# Editing a nanobody against an HTH domain protein

The surface that this nanobody covers on its target, a helix-turn-helix (HTH) domain protein, is made up mainly of beta strands and a neighboring loop. It mixes nonpolar side chains with charged ones.

Target sequence: MGSPGRKPTVADEDILAVFRQASDPVLTTQEVSNELEIGHRGTFDRLKKLVEMDDLSMKKVGDTGAVWWYPAALRNKYQS

Starting nanobody: EVQLVESGGGLVQAGGSLRLSCVASGITERIDAAAWYRQPPGNERDWVATILDDLRFYADSVKGRFTVSRDNAKNTLYLQMNSLEPEDTATYYCWDLERLIWGQGTLVTVSS

This is the structural model for those sequences.
């Protein structure tokens, strides 16, 4: 029998809030993980799902790294 | 071995312009993701601008006055700073988001 009523400790909206609150719009996986109660691998998996849902964007950098950003939070900063 | 060297800092009067350069040396790799930060005297390092492929991001305090760009043939990042204000006084650093390295900084002083 599982633990009824157990809730996820980090919702997708909590993750997106990290990007809304950051002064840097482009964050590494580790920078996001530092703000959440999720380890680096779990953070990567959650961020990748948000990219698949078109909420976030990402780019691979170097051999093993990735950077992430939240386009909806940044639209007013792109006015050109 | 990649090294970042900033240059172009100096003393300028308010309303003036400077162009900072950040030269990457030691390899021929391209810089696709990089940023400029600045550290005002006695304060923490603040984000200024980021270049990511064709995307450019700017802090609100510099938007419309600063332009980030790059020249891949020279492995060089630029920060064009126009309409400088005394609050722009800081040591400016470039940050390579791909290789996670900082440059040594170049001092910009804006006098009123």
């Amino acid at each position: 029998m599982g633990s009824p009523g157990r809730k996820p400790t980090v919702a997708d909206e909590d993750i997106l809030a990290v990007f809304r609150q950051a002064s840097d719009p482009v964050l590494t996986t580790q920078e996001v993980s530092n703000e959440l109660e999720i380890g680096h691998r779990g953070t990567f998996d959650r961020l990748k799902k948000l990219v698949e849902m078109d909420d976030l964007s990402m780019k691979k950098v170097g051999d093993t790294g990735a950077v992430w950003w939240y386009p909806a939070a940044l639209r007013n900063k792109y006015q050109s | 071995e990649v090294q970042l060297v900033e240059s172009g800092g100096g003393l300028v009067q308010a309303g003036g312009s400077l162009r900072l350069s950040c030269v990457a040396s030691g390899i021929t790799e391209r810089i696709d993701a990089a940023a400029w930060y600045r550290q005002p005297p006695g304060n923490e390092r603040d984000w200024v601008a980021t270049i990511l492929d064709d995307l450019r991001f700017y802090a609100d305090s510099v938007k419309g006055r600063f332009t980030v760009s790059r020249d891949n043939a020279k492995n060089t990042l630029y920060l064009q700073m126009n309409s400088l204000e005394p609050e722009d006084t800081a040591t400016y650093y470039c940050w390579d988001l791909e290789r996670l390295i900082w440059g040594q900084g170049t001092l910009v002083t804006v006098s009123s």

All structures here are modelled, and every effect on binding comes from a calculated score for the interface rather than from an experiment. Residues are numbered sequentially along each chain, not by an antibody scheme.

At the start, the binder's framework meets the target loop: Y37 hydrogen-bonds to target D24, and W47 lies against target S23, D24 and P25. CDR2 covers target P25, V26, K59, W69 and L74, with its D53 forming a salt bridge to K59. D32 in CDR1 also touches target K59, and E98 in CDR3 rests on target V61. Each mutant is compared with the parent sequence, meaning the best design up to that point.

1. The mutant with A33V and R56T is predicted to bind better than the starting nanobody. In CDR1, A33 only grazes target V61, whereas V33 reaches target K59 and V67, plausibly filling space that a methyl group leaves open. Binder position 56 has no lasting contact before or after. Binder D32 also gains a salt bridge to target K59, and binder L97 meets target V26. The contacts point toward the valine, but the edits are not tested apart. Both enter the parent sequence.

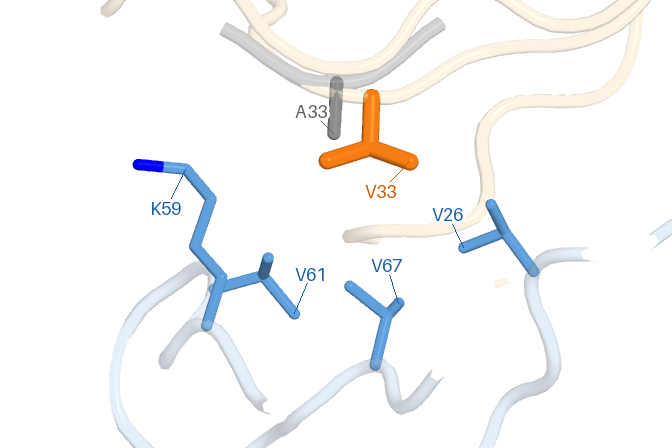
A33V is shown with the old side chain in gray, the new one in orange, and target V26, K59, V61 and V67 in blue. Each close-up shows one of several predicted models, with close polar atoms joined by dashes; the text goes by what most predictions agree on, which may be fewer bonds.

2. Combining L52F, Y58G and L97N is far inferior by the score. In the parent sequence, binder L52 touches target W69, binder L97 lies against target V26, T28 and V67, and binder Y58 has no stable contact. The mutant cannot be placed reliably, so its contacts are unknown. Phenylalanine may crowd the strands, asparagine is a polar partner for valines, and glycine may loosen CDR2.

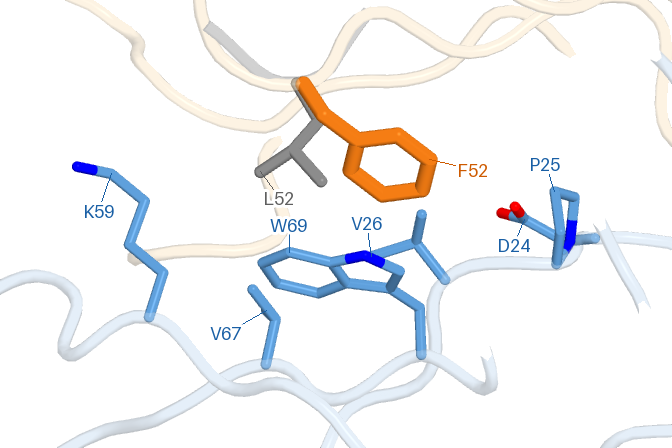
L52F is overlaid on the parent pose, near target V26, K59, V67 and W69.

3. D32E, A34M and L100G together are computed to be unfavorable. E32 keeps the salt bridge to target K59, binder position 34 stays out of contact, and G100 gives up the leucine's contact with target T28. Binder V33 loses target K59 and V67, and binder L97 also leaves V67. Thinner coverage of that valine may outweigh the gains, which include binder L55 on target W69 and binder K63 on target Y78.

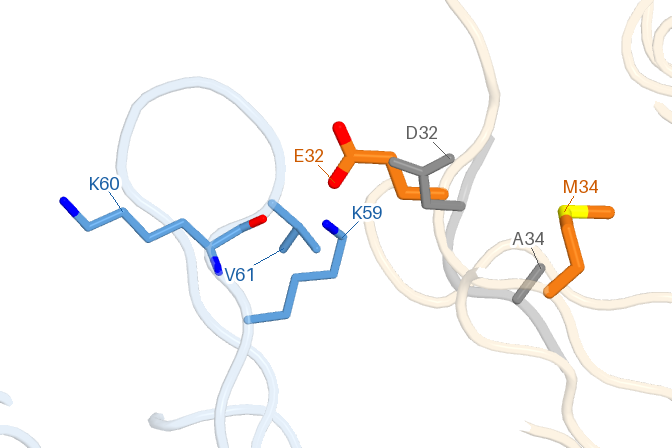
D32E and A34M appear with target K59, K60 and V61.

4. With L52V, E98M and L100K, predicted affinity is higher. The pose shifts, and V52 trades the leucine's contact with target W69 for target V26, K59 and V67. M98 keeps target V61 and adds G65, a nonpolar patch that should suit methionine better than glutamate. Binder L55 and F57 both gain target W69. In exchange, K100 only brushes target T28, and binder D32 and V33 let go of target K59. The shorter residue at 52 may help CDR2 settle, though no edit is isolated. All three are carried forward.

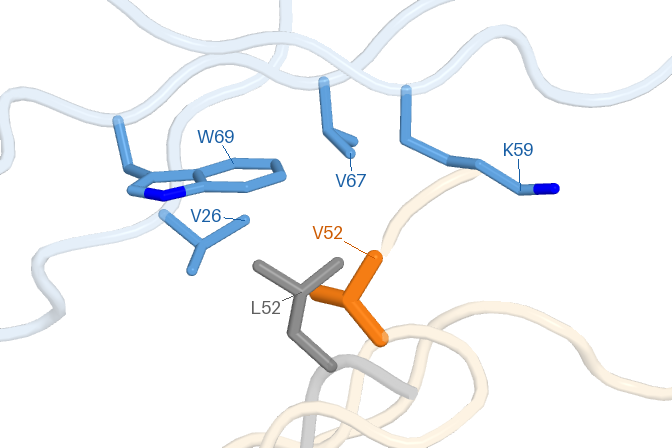
L52V is shown among target V26, K59, V67 and W69.

5. The pair V33I and L97F is strongly disfavored by the calculation. Binder V33 already sits on target V61 and V67, while L97 in CDR3 skims target D24, V26 and T28. Both edits add bulk where there may be little room, but no dependable pose emerges to confirm this.

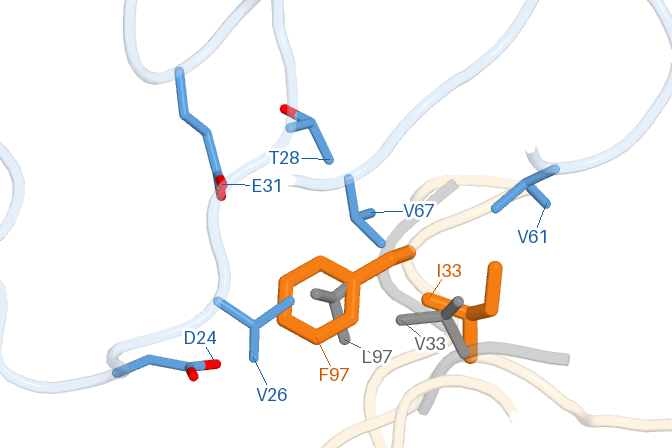
L97F and V33I are superimposed on the parent pose beside target D24, V26, T28, V61 and V67.

6. The mutant carrying D32K, L55M and F57L is predicted to bind much worse. In CDR2, F57 spans target P25, V26, W69 and L74, whereas L57 retains only W69 and L74. M55 stays on target W69, and K32 rests on target V61. As the pose shifts, binder W47 loses target S23 and D24, although binder Y37 gains a hydrogen bond to D24. The ring at 57 may help hold the nanobody against the target loop.

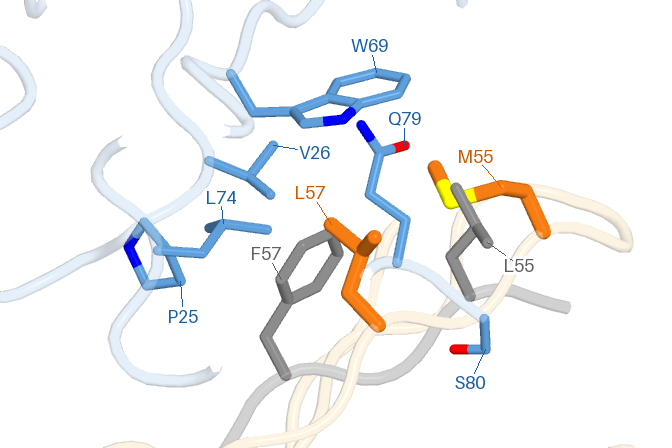
F57L and L55M are drawn with target P25, V26, W69 and L74.

7. Predicted affinity is far lower with D32S, T50F and M98H, and the mutant's placement is uncertain. In the parent sequence, T50 hydrogen-bonds to target D24 and touches V26; phenylalanine cannot make that bond and needs much more space. Histidine puts a polar ring where binder M98 fits against target V61 and G65. Binder D32, which only grazes target V61, seems to have less to lose.

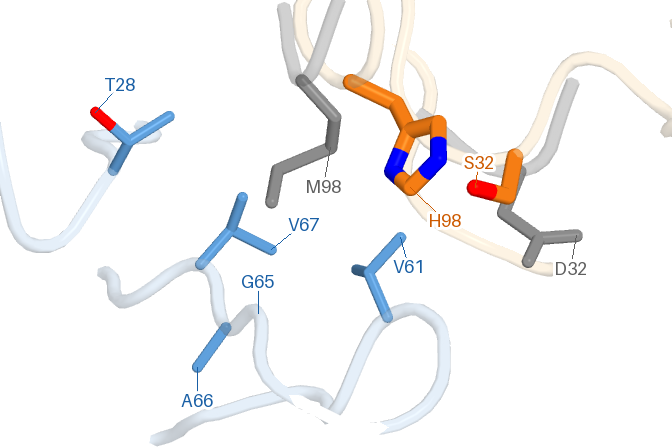
M98H and D32S are set on the parent pose near target V61, G65, A66 and V67.

8. V52M with F57G is computed to be highly unfavorable. Glycine removes the ring that covers target P25, V26, W69 and L74. Methionine lengthens a side chain already nestled among target V26, K59 and V67. A gap beside a crowded spot could explain the result, though the model offers no trustworthy arrangement to inspect.

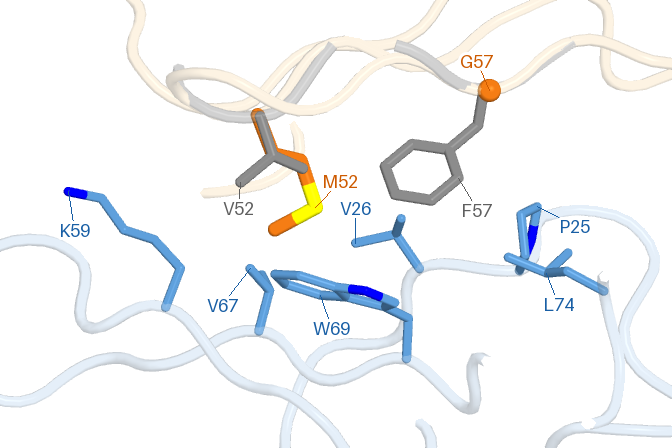
V52M and F57G are overlaid on the parent pose with target P25, V26, K59, V67 and W69.

9. The mutant with V33A, F57V and K100R is markedly inferior by the score. V57 reaches only target L74, leaving P25, V26 and W69. A33 merely brushes target V67, and binder V52 loses target V26. R100 swaps a glancing contact with target T28 for one with E31. The smaller residues at 33 and 57 probably bury too little of the nonpolar surface.

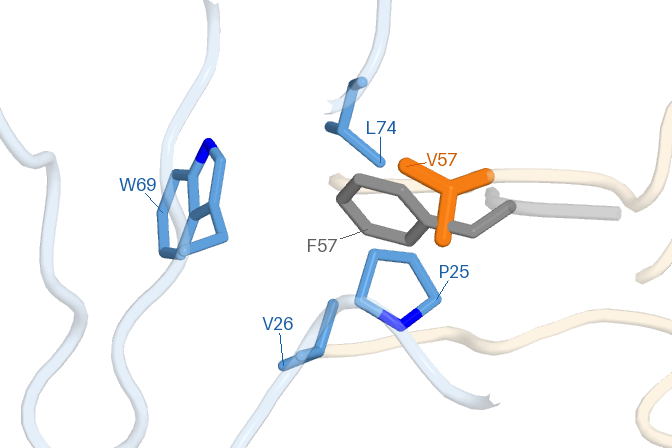
F57V is shown beside target P25, V26, W69 and L74.

10. V33A, L97F and M98K are heavily disfavored by the calculation, which settles on no clear pose. Alanine trims the binder's reach toward target V61 and V67, and phenylalanine adds bulk near target V26. Lysine is similar in length to methionine, but brings a charge to the uncharged patch at target V61 and G65. Any of these could contribute.

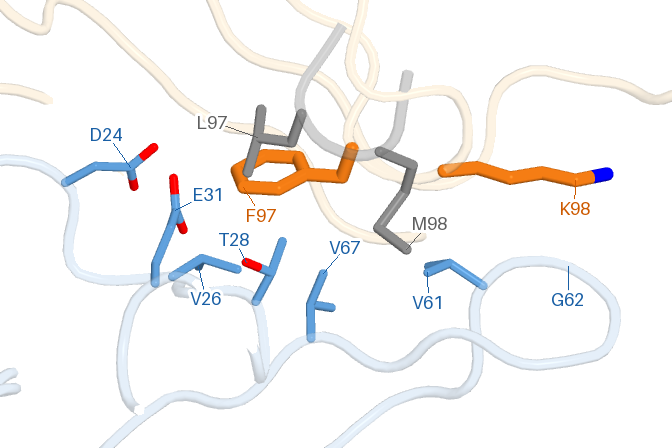
M98K and L97F appear with target D24, V26, T28, V61 and V67.

11. Together, T50S, F57S and L97F give much lower predicted affinity. Serine at 50 keeps a hydroxyl that could bond to target D24, but lacks threonine's methyl group for nonpolar contact with target V26. Serine at 57 is probably too small to bridge target P25 and W69, and position 97 is again enlarged. The new contacts cannot be assigned with confidence.

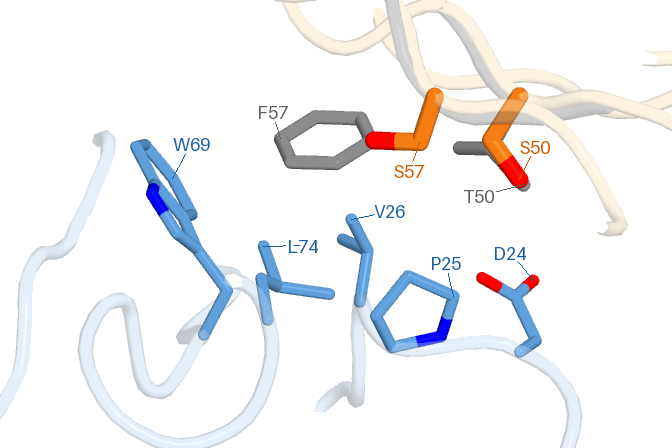
F57S and T50S are placed on the parent pose beside target D24, P25, V26 and W69.

12. The F57M and M98L mutant is predicted to bind far worse, and its position on the target is unresolved. Both edits preserve hydrophobic character, which suggests that shape also matters. Methionine lacks the flat face that F57 presents to target P25, V26 and W69, and branched leucine may fit target V61 and G65 less easily than M98 does.

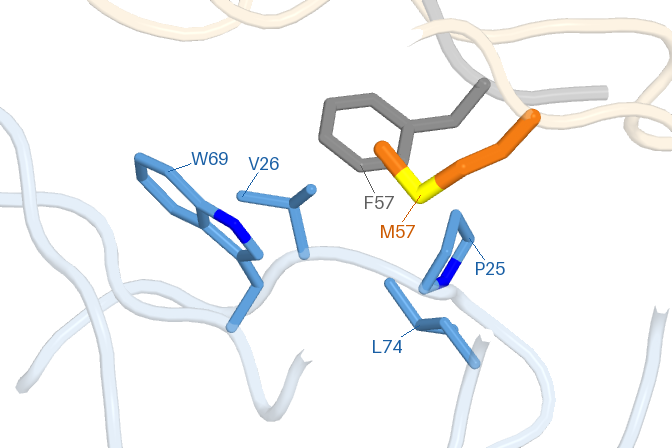
F57M is drawn near target P25, V26, W69 and L74.

13. Pairing F57S with L97S is computed to be very unfavorable. Small polar groups replace both the ring over target P25, V26, W69 and L74 and the leucine at the edge of target V26. Lost hydrophobic burial is a reasonable inference, although there is no reliable model of this complex.

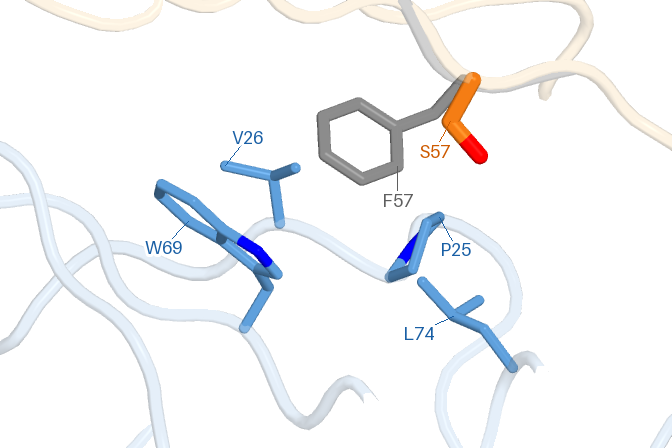
F57S is superimposed on the parent pose with target P25, V26, W69 and L74.

14. L55M, F57M and M98D yield a mutant that is far inferior by the score and has no well-defined pose. Both CDR2 residues touch target W69 in the parent sequence, and flexible methionines may cover it less firmly. Aspartate at 98 is short and charged, so taking it out of water to meet target V61 is likely to be costly.

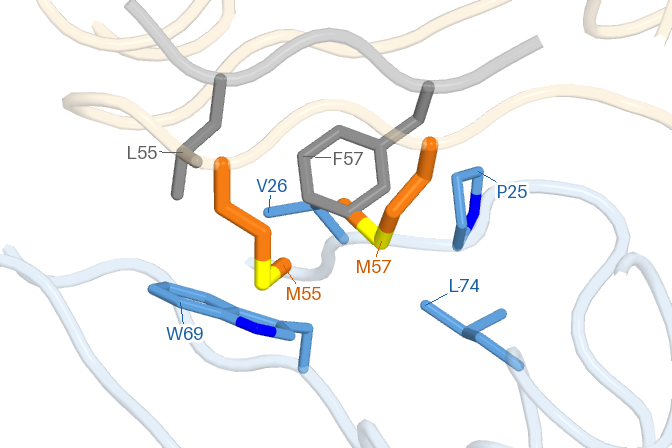
F57M and L55M are shown alongside target P25, V26, W69 and L74.

15. A34M, L55I and F57W together are favored by the calculation. W57 keeps target P25, V26 and W69 while giving up L74, and I55 stays on target W69. M34, like the alanine before it, makes no lasting contact. Binder V33 regains target K59 and binder V52 adds target W69, though binder W47 loses its hydrogen bond to target D24. Unlike the earlier replacements at 57, tryptophan preserves and broadens the aromatic face. That may explain the gain, but the other edits could share in it. All three join the parent sequence.

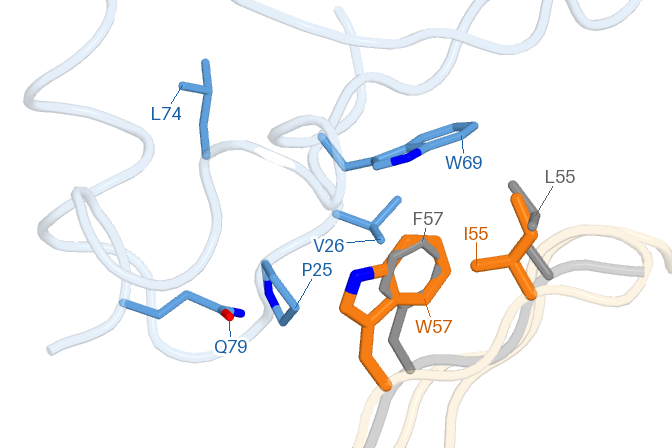
F57W and L55I appear with target P25, V26, W69, L74 and Q79.

16. With D32W, T50R and D53Y, predicted affinity is sharply lower. The edits remove the T50 hydroxyl that bonds to target D24 and the D53 charge that pairs with target K59, and they enlarge a residue that only skims K59. Arginine could in principle pair with target D24, but may be too long for this spot. No credible pose is available to show the new contacts.

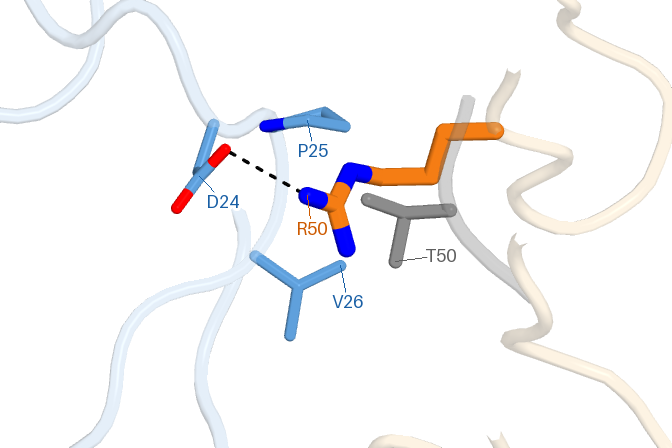
T50R is shown next to target D24, P25 and V26.

17. The CDR1 edits E29D, R30G and I31L are roughly neutral by the score. None of these positions holds a stable contact with the target before or after, which fits the lack of effect. The parent sequence is kept without them.

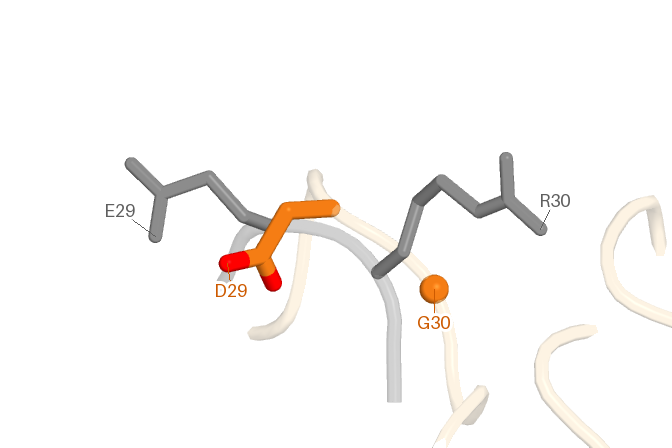
R30G and E29D are shown with no target residue near enough to draw.

18. V52Y with K100N is predicted to bind much worse, and the mutant cannot be positioned with any certainty. Binder K100 has no persistent contact to lose, whereas binder V52 is surrounded by target V26, K59, V67 and W69. Tyrosine is probably too large for that space, in line with the mutants that carry phenylalanine or methionine there.

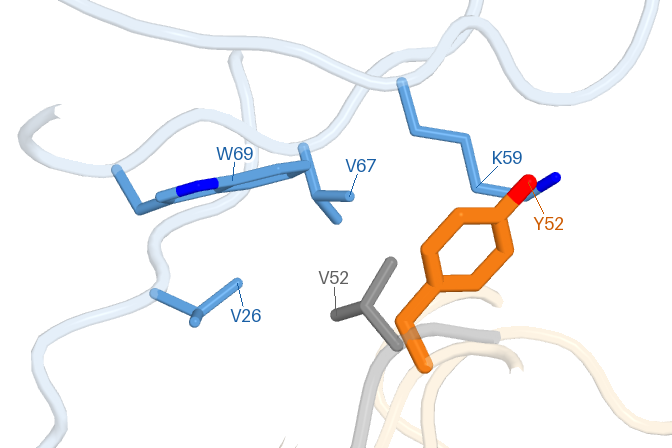
V52Y is overlaid on the parent pose among target V26, K59, V67 and W69.

19. L97W and K100R are computed to be strongly unfavorable. Binder L97 touches only target V26, while W97 reaches target D24 and P25 as well, and R100 gains a salt bridge to target E31. These added contacts do not explain the result. They belong to a different pose, so the large ring may be pushing the nanobody away from a better overall fit.

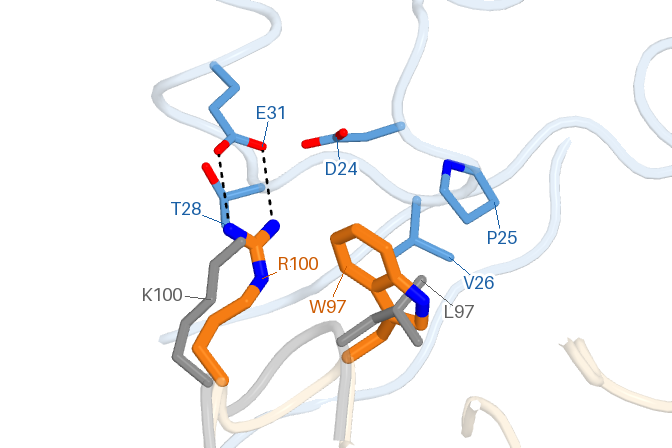
L97W and K100R are shown with target D24, P25, V26, T28 and E31, with the parent binder laid onto the new pose.

The best design overall is mutant 15, which carries A33V, A34M, L52V, L55I, R56T, F57W, E98M and L100K. It is predicted to bind far better than the starting nanobody, and its interface is modelled with confidence.

Final nanobody: EVQLVESGGGLVQAGGSLRLSCVASGITERIDVMAWYRQPPGNERDWVATIVDDITWYADSVKGRFTVSRDNAKNTLYLQMNSLEPEDTATYYCWDLMRKIWGQGTLVTVSS

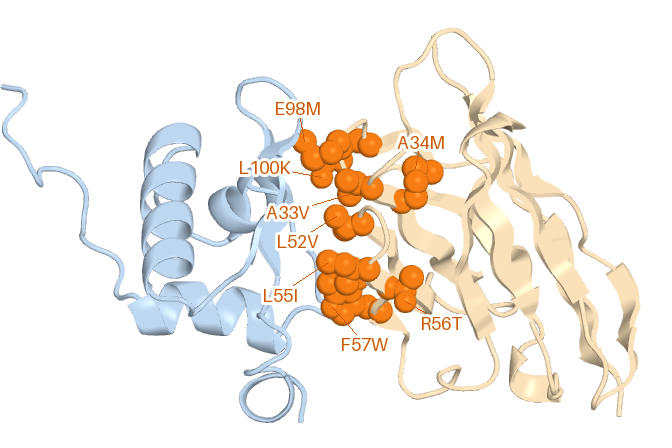
The final complex shows the target in pale blue and the binder in pale orange, with side chains that differ from the start as orange spheres.

Against this target, the predictions favor close nonpolar coverage of its V26, V67 and W69, supplied mostly by CDR2. They favor an aromatic residue at binder position 57, with tryptophan in the best design, lying across target P25, V26 and W69. Beside it belong a compact valine at 52 and a branched hydrophobic residue at 55. From the other binder loops, valine at 33 meets target K59 and V67, leucine at 97 meets target V26, and methionine at 98 extends over target V61, G65 and V67. The favored designs also keep binder T50 for its hydrogen bond to target D24, binder D53 for its salt bridge to target K59, and framework W47 against the target loop.

Because the edits come in groups, each single-position preference is an inference. With that caution, the predictions argue against nonaromatic residues at binder position 57, large side chains at 50 or 52, aromatic or small polar residues at 97, a return to alanine at 33, and charge at 98. Binder positions 29 to 31 appear to tolerate change, while at the center of the interface the calculation favors side chains matched in size and shape to the space available.